# Side-chain chemistry at the surface of Cas2

A binder that lies across an exposed β-sheet has to cover hydrophobic side chains without stranding the polar groups among them. CRISPR-associated protein Cas2 from Pseudomonadota posed that problem, offering a mixed sheet face bordered by loops and a helix. The starting design was a helical minibinder of 82 residues. All structures and binding outcomes described here were computed, not measured.

Target sequence: MANNLIVSYDLHSPGQDYTKVTDAIKALGSWAKVHKSVWYVNSSYTASQAVEKVWATMDRNDSLFVVDATNNGAAWQNLSDEVSNHMKDQWFK

Starting binder: MSVEEQREIVERIFAEAKKFLKENAGKLSEKTREDLADDIEWMAETLKNADKKSDEQLSLLYAAPFAEYALLLNRGLKEVNS

Structure prediction before any mutation:
């Protein structure tokens, strides 16, 4: 069973080599880059599992957001409480 | 959640994003302004071009700019509040 994931990141270390982050995204499954920092992946992982795998390659100052378009799920890392609550209100209610 | 509900979400964040950029442009870095403008344009094209796509395709089309907006709003609010 495969999930259609949208993986988006915000990286705060200009000039850093992002290869480890993009390699982790590509490892999630069959992928396509759809925008500057936004990837589509057809993956066996849930949104939460994808966050765990990709976040392991990122810095604490970065931010990550994953939507599972198949199951209407989302997971994210390092958003402020204000933004987290706002996006939750928009997507889940 | 239906694709119609997902479209309504994108319509709301589209309006919100335009207002946020307009009201806060002077407090935002050039990169954040550019990235928000790009995402706003992407939302506009998504909403305009939704005809005759499958629910799976539409769900992806709506999810992508939503995901990017979450990150841009997070970055933008840090800049406004710094």
């Amino acid at each position: 069973m495969a999930n259609n994931l949208i993986v988006s990141y915000d990286l705060h270390s200009p000039g850093q080599d992002y290869t480890k982050v993009t390699d982790a995204i590509k490892a999630l499954g069959s992928w396509a880059k759809v925008h500057k920092s936004v990837w589509y992946v057809n993956s066996s992982y849930t949104a939460s599992q994808a966050v765990e795998k990709v976040w392991a390659t990122m810095d604490r100052n970065d931010s990550l957001f994953v939507v599972d378009a198949t199951n209407n799920g989302a997971a994210w890392q390092n958003l402020s409480d204000e933004v987290s609550n706002h996006m939750k209100d928009q997507w889940f209610k | 959640m239906s694709v119609e509900e997902q479209r309504e979400i994108v319509e709301r964040i589209f309006a919100e994003a335009k207002k946020f950029l307009k009201e806060n442009a002077g407090k935002l870095s050039e990169k954040t302004r550019e990235d928000l403008a790009d995402d706003i344009e992407w939302m506009a094209e998504t909403l305009k071009n939704a005809d005759k796509k499958s629910d799976e395709q539409l769900s992806l089309l709506y999810a992508a700019p939503f995901a990017e907006y979450a990150l841009l709003l997070n970055r933008g609010l840090k800049e406004v509040n710094s």

Each mutant was made from, and compared with, the best design up to that point, called the parent sequence.

## The third helix and its neighbors

The first swap was F66M, in the binder's third helix, where Phe66 nestled among the target's Phe65, Met87, Gln90 and Trp91. With F66M, predicted binding weakened. Methionine kept only the contact with Trp91, which suggested that a flexible chain filled this partly aromatic hollow less well than a broad ring.

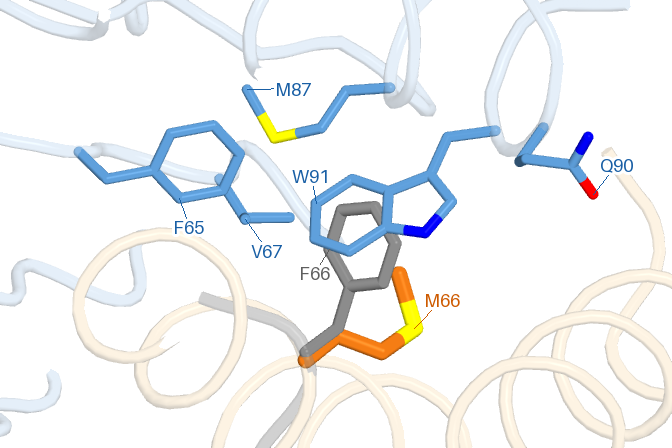
F66M beside the target's Phe65, Met87, Gln90 and Trp91, with the old side chain gray, the new one orange and target residues blue. These views use one predicted model apiece and draw its polar contacts as dashes; a bond that most other predictions lack is treated as absent in the text.

The next mutant combined E56K and R75H. The binder's Glu56 had hydrogen-bonded to the target's Asn4, while Arg75 formed a salt bridge with the target's Asp10 and rested against His12. The model indicated a far weaker interface and could not place the binder reliably. Shorter and mostly neutral, histidine was probably a poor partner for Asp10, although this pair did not isolate the cause.

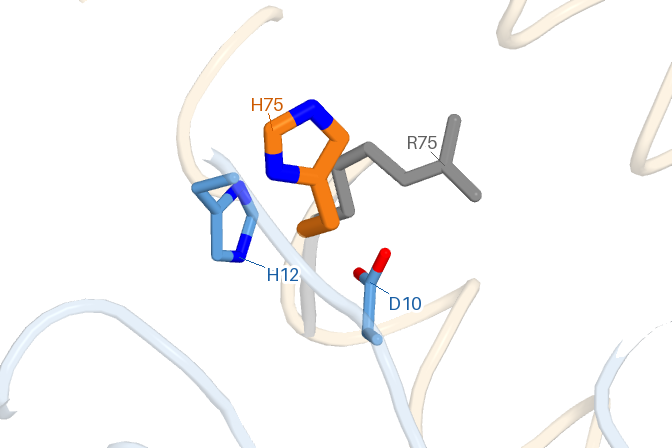
R75H near the target's Asp10 and His12, with the mutant laid onto the parent's pose.

E56K was then paired with E68F, replacing both the glutamate bonded to the target's Asn4 and one lying against its Val38. For this combination, predicted binding improved, and the mutant became the parent sequence. Lys56 found no lasting partner, but Phe68 covered the target's His35 and Val38. In the binder's second helix, Asp38 gained a salt bridge to the target's Lys36, and Asp39 a hydrogen bond to His35. Neither swap could take sole credit, but the tolerance of Lys56 here cast suspicion on R75H in the preceding mutant.

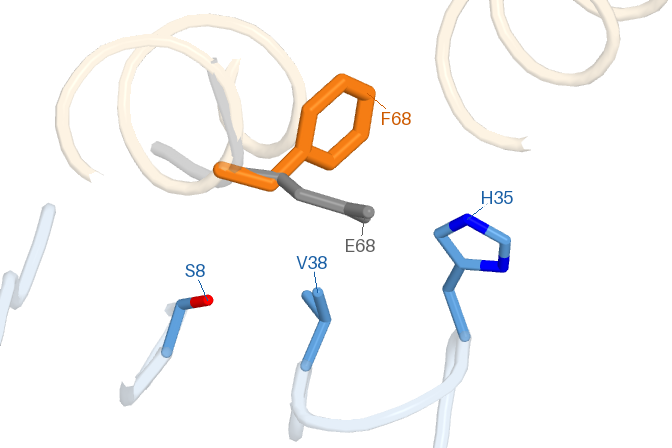
E68F beside the target's Ser8, His35 and Val38.

## The two ends of the site

R12Y altered the binder's first helix, where Arg12 hydrogen-bonded to the target's Gln90 and sat near the like charge of Lys93. Modelled engagement of the target waned. Tyrosine leaned on the target's Trp91 instead, and the binder's Glu16 lost hold of the target's His86. The new aromatic contact apparently did not repay the lost polar ones.

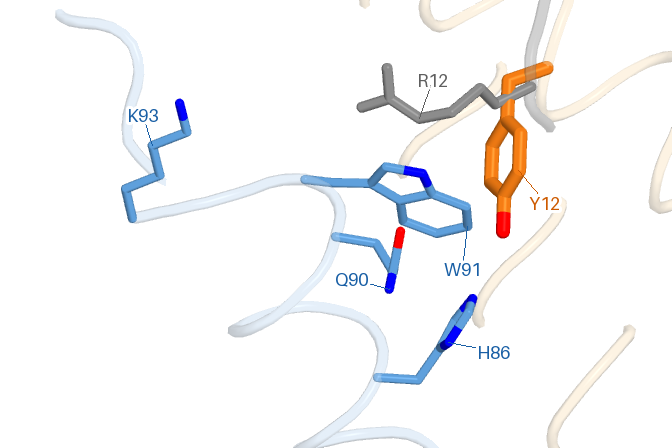
R12Y among the target's His86, Gln90, Trp91 and Lys93.

At the other end, R75Q changed the arginine paired with the target's Asp10. With this swap, predicted binding fell sharply. Glutamine only grazed the target's Asp10 and His12, implying that a neutral polar group could not stand in for arginine's charge and reach.

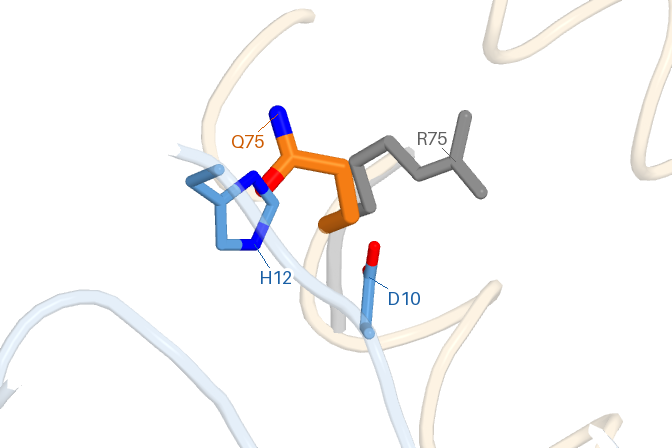
R75Q facing the target's Asp10 and His12.

E16R, L71K and R75Y came together. Glu16 had bonded to the target's His86 and Arg75 to its Asp10, while Leu71 sat on the sheet among the target's Ser8, Tyr9, Asp10, Ser63, Leu64 and Phe65. The model reported a much weaker interface, with no dependable binding arrangement. Burying a lysine and removing the salt bridge were both plausible costs, but the three swaps could not be separated.

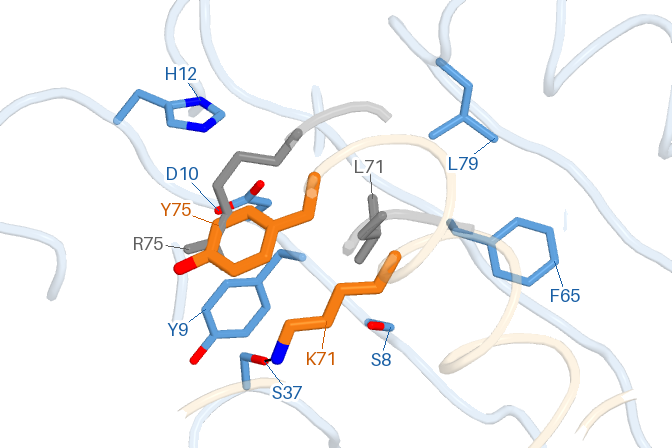
L71K and R75Y near the target's Ser8, Tyr9, Asp10, His12 and Phe65.

## The flanking helices

Another mutant carried D38L, D39L and L77A. The binder's Asp38 had paired with the target's Lys36 and Asp39 with its His35, while Leu77 only brushed the target's Glu82 and Val83. Predicted binding suffered. Leu38 lay against the target's His35, and neither Leu39 nor Ala77 held a contact. Trading polar bonds for hydrophobic surface may have suited this edge poorly, though the third swap could also have contributed.

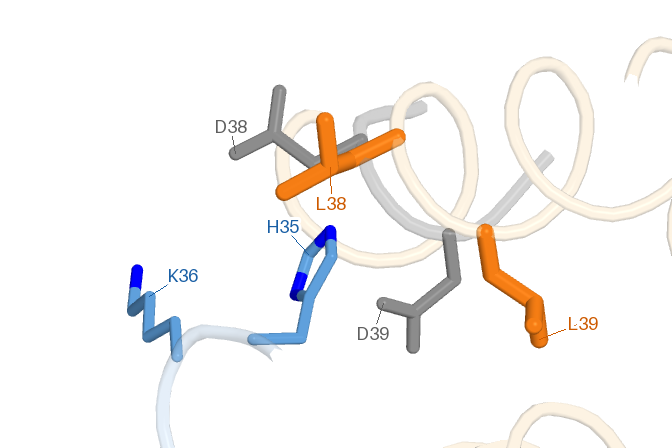
D38L and D39L beside the target's His35 and Lys36.

E16G removed the side chain that lay against and hydrogen-bonded to the target's His86. Computed engagement declined. Glycine had no steady contact, and the binder's Arg12 and Phe66 both lost touch with the target's Gln90. Glu16 probably helped seat this whole corner, and glycine may also have loosened the first helix.

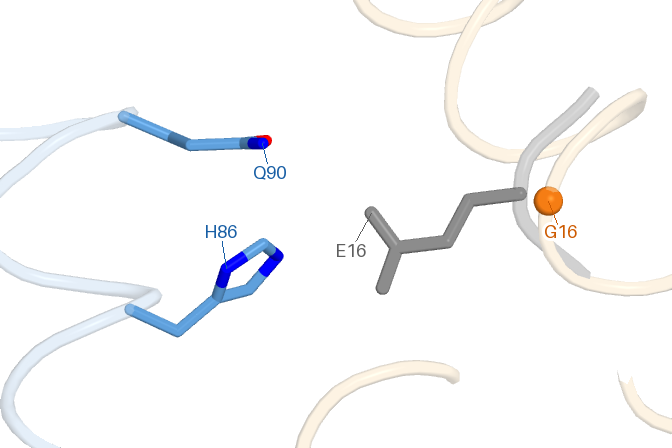
E16G near the target's His86 and Gln90.

K31R replaced a lysine in the binder's second helix that had no stable contact with the target. With K31R, predicted binding improved, and the swap was carried forward. Arg31 formed a salt bridge with the target's Asp10, hydrogen-bonded to its Leu11 backbone and rested on Pro14, although the binder's Asp38 lost its bridge to the target's Lys36. Since the charge was unchanged, the gain likely came from arginine's longer reach and broad hydrogen-bonding head.

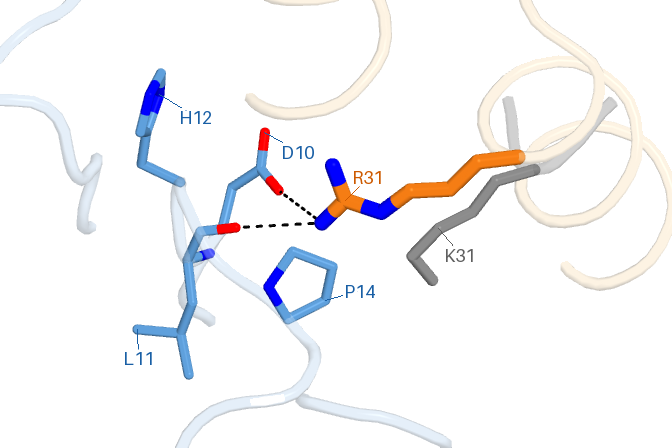
K31R beside the target's Asp10, Leu11, His12 and Pro14.

R12L replaced an arginine that now bonded to both the side chain and backbone of the target's Gln90 and lay along Lys93. The model pointed to a weaker interface. Leucine made no lasting contact, and the binder's Glu16 lost a hydrogen bond to Gln90 as well. Together with the tyrosine result, this suggested that the position needed a long, flexible hydrogen-bond donor.

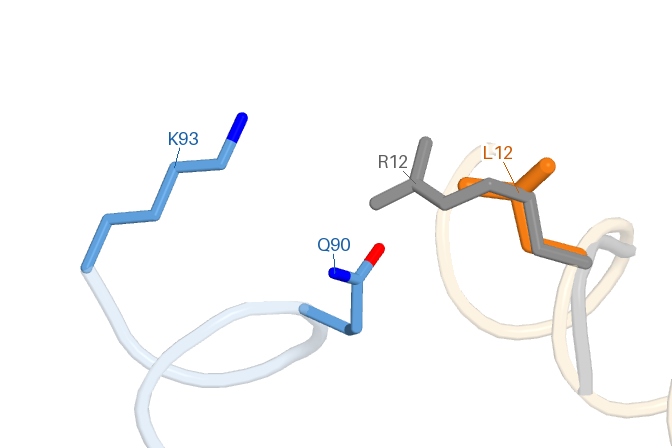
R12L near the target's Gln90 and Lys93.

## Packing along the third helix

L73F enlarged a binder residue that rested on Val83 and His86 in the target's helix. Here predicted binding suffered badly. The ring scarcely reached Val83, and the binder's Arg12 and Glu16 lost hydrogen bonds to the target's Gln90. A rigid aromatic group probably fitted poorly and disturbed the neighboring contacts.

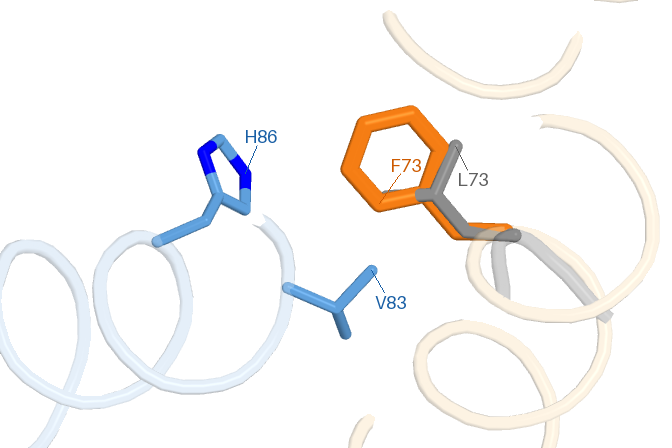
L73F beside the target's Val83 and His86.

L60I changed only the branching of a side chain lying on the target's Asn4 and Tyr40. Modelled engagement strengthened, and this mutant became the parent sequence. Isoleucine kept the same partners, while the binder's Ala64 picked up the target's Ile6. A subtly better fit to the sheet was possible, but the contacts explained little of the gain.

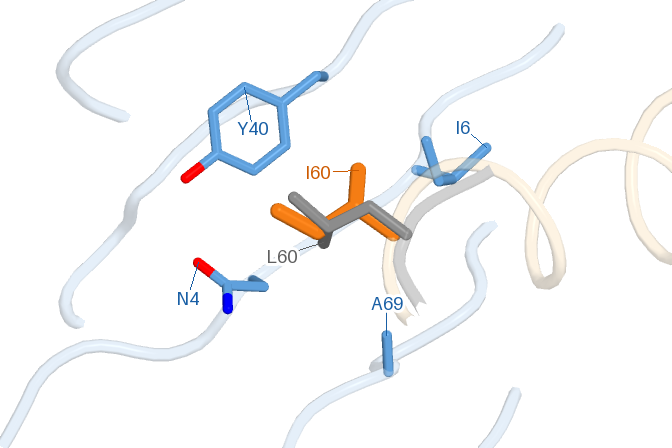
L60I against the target's Asn4, Ile6, Tyr40 and Ala69.

D39A, P65H and A70G followed as a set. Asp39 had hydrogen-bonded to the target's His35, the binder's Pro65 had no steady partner, and Ala70 touched the target's Phe65 and Met87. With these swaps, predicted binding improved, and all three were kept. Ala39 and His65 held no contacts, and Gly70 only skimmed the target. Elsewhere, the binder's Met1, Trp42 and Ala63 gained the target's Asn72, Val38 and Ile6, respectively. Removing a proline from within the helix may have let it settle differently, but no swap was tested alone.

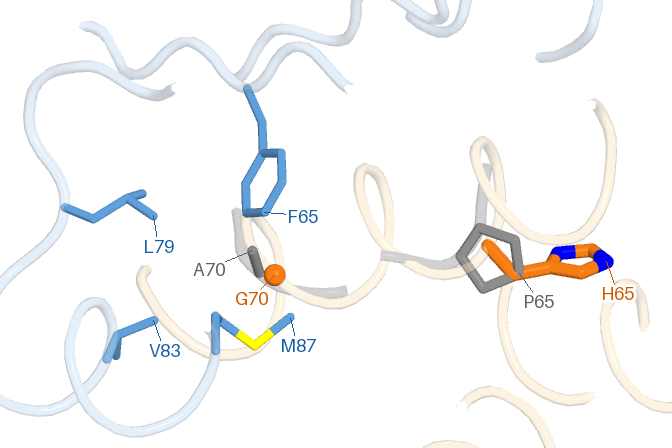
A70G and P65H, shown with the target's Phe65, Leu79, Val83 and Met87.

## The loops and edge of the sheet

R31W replaced the arginine that bridged to the target's Asp10 and lay on Pro14. The model showed a greatly weakened interface and gave no trustworthy placement. Lysine had been tolerated here without that bridge, so tryptophan's bulk probably added to the cost of losing the charge.

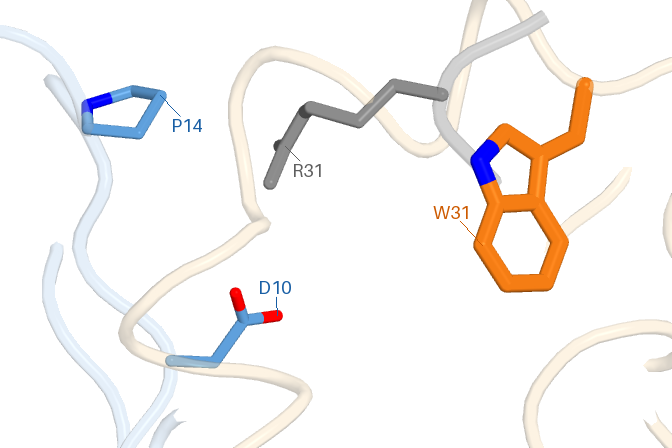
R31W near the target's Asp10 and Pro14, with the mutant laid onto the parent's pose.

K56E, F68E and G70A restored three starting residues. Lys56 had grazed the target's Asn4 and Tyr40, Phe68 covered its His35 and Val38, and Gly70 skimmed its Phe65, Val83 and Met87. For this set, predicted binding worsened. Glu56 bonded to Asn4, Glu68 bonded to His35, and Ala70 packed against Phe65 and Met87. However, the binder's Trp42 and Leu73 lost the target's Val38 and His86, respectively. The recovered local contacts may have come at the expense of the overall fit.

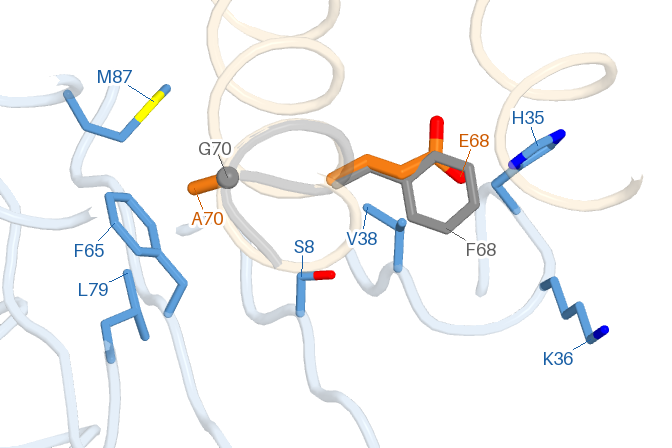
F68E and G70A near the target's His35, Val38, Phe65 and Met87.

The next mutant paired I60L with F68R. Ile60 had been touching the target's Asn4, Ile6 and Tyr40, and Phe68 its His35 and Val38. Computed engagement stayed about the same, so the parent sequence stood. Leu60 retained only Tyr40. Arg68 kept Val38 and bonded to the target's Tyr9 backbone, but came near the positive charge of its Lys36. These gains and losses may have balanced.

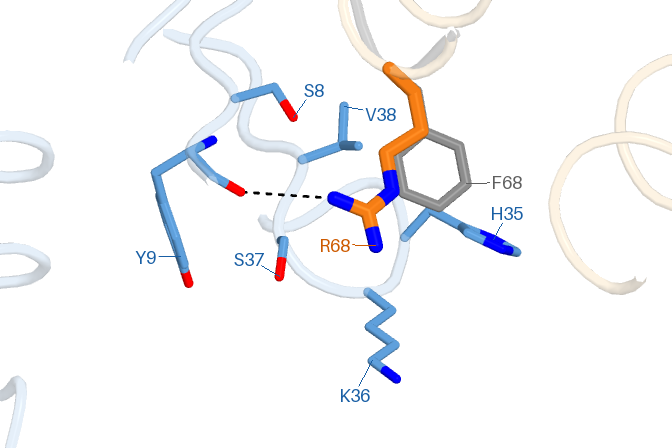
F68R among the target's Tyr9, His35, Lys36 and Val38.

N74T shortened a binder residue that packed against the target's Leu79 and Val83 and hydrogen-bonded to its Ser80 backbone. With N74T, predicted binding weakened. Threonine preserved the packing but not the hydrogen bond, probably because its hydroxyl could not reach as far as the amide had.

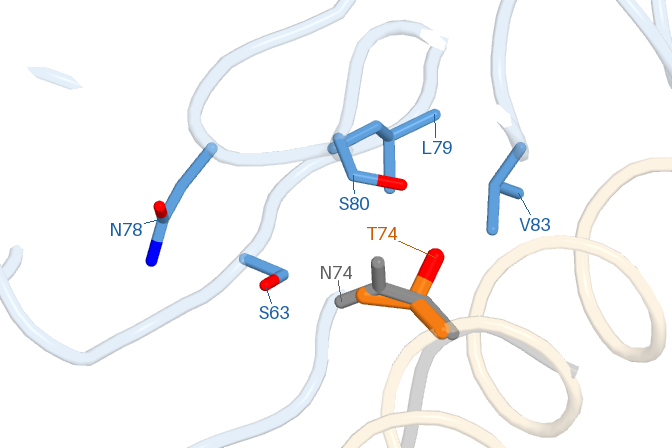
N74T beside the target's Leu79, Ser80 and Val83.

I9L was combined with F68R, changing the residues on the target's Trp91 and on its His35 and Val38. According to the model, the interface was about as strong as before, and neither swap was kept. Leu9 touched the target's Gln90 as well as Trp91, while Arg68 again lay on Val38 near Lys36. Both positions seemed to allow some latitude.

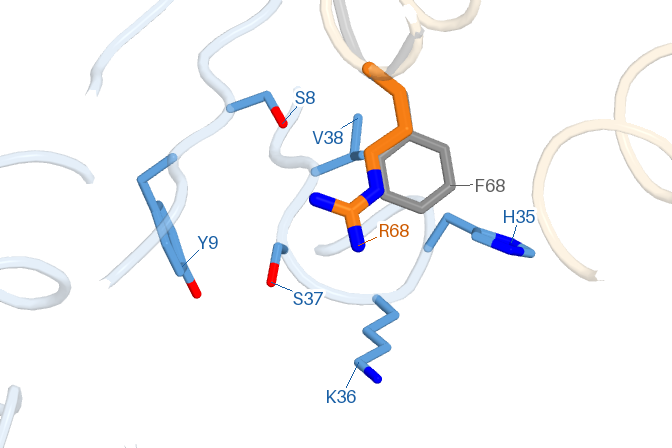
F68R near the target's His35, Lys36 and Val38.

F68N, on its own, replaced the ring over the target's His35 and Val38 with a small amide. Predicted binding was essentially unaffected, and the parent sequence was retained. Asn68 touched only Val38, so the ring appeared dispensable. The earlier gain with E68F might have reflected removal of negative charge, at this position or at 56.

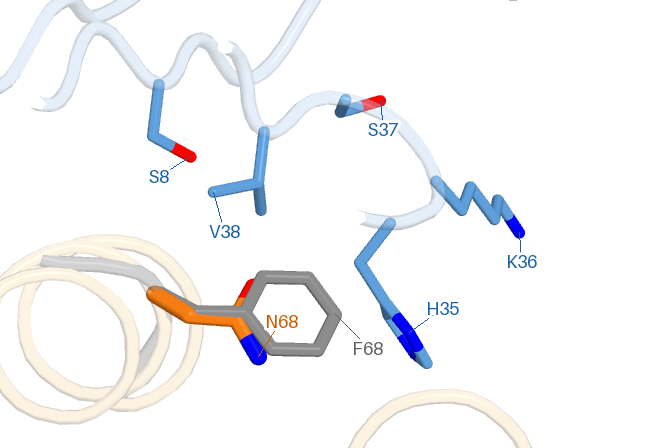
F68N beside the target's His35, Lys36 and Val38.

## What the site asked of a binder

The best design carried K31R, D39A, E56K, L60I, P65H, E68F and A70G. It was predicted to bind far better than the start, with a confidently modelled interface.

Final binder: MSVEEQREIVERIFAEAKKFLKENAGKLSERTREDLADAIEWMAETLKNADKKSDKQLSILYAAHFAFYGLLLNRGLKEVNS

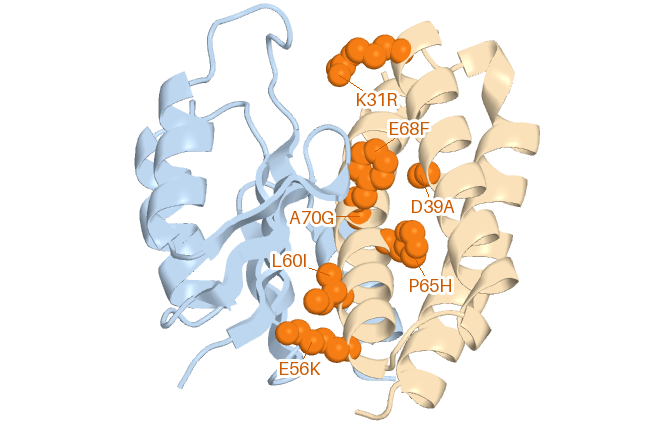
The whole final complex, with the target pale blue, the binder pale orange and side chains that differ from the start as orange spheres.

The predictions favored arginines at binder positions 31 and 75, both paired with the target's Asp10. Along the third helix, they favored Ile60 on the sheet, aromatic Phe66 against the target's Phe65, Met87 and Trp91, and aliphatic Leu73 on its Val83 and His86. The binder's Leu71 was extensively packed, though never varied alone. Around this core, the preferred residues were hydrogen bonders with enough reach: Arg12 to the target's Gln90, Glu16 to its His86 and Asn74 to its Ser80 backbone.

Binder position 68 accepted aromatic, neutral polar and positive side chains, while glutamate appeared only in designs predicted to be weaker. The predictions argued most strongly against losing Arg75 or placing bulky rings at 31 or 73, and also against trading the polar residues at 12, 16 and 74 for ones that could not make their hydrogen bonds.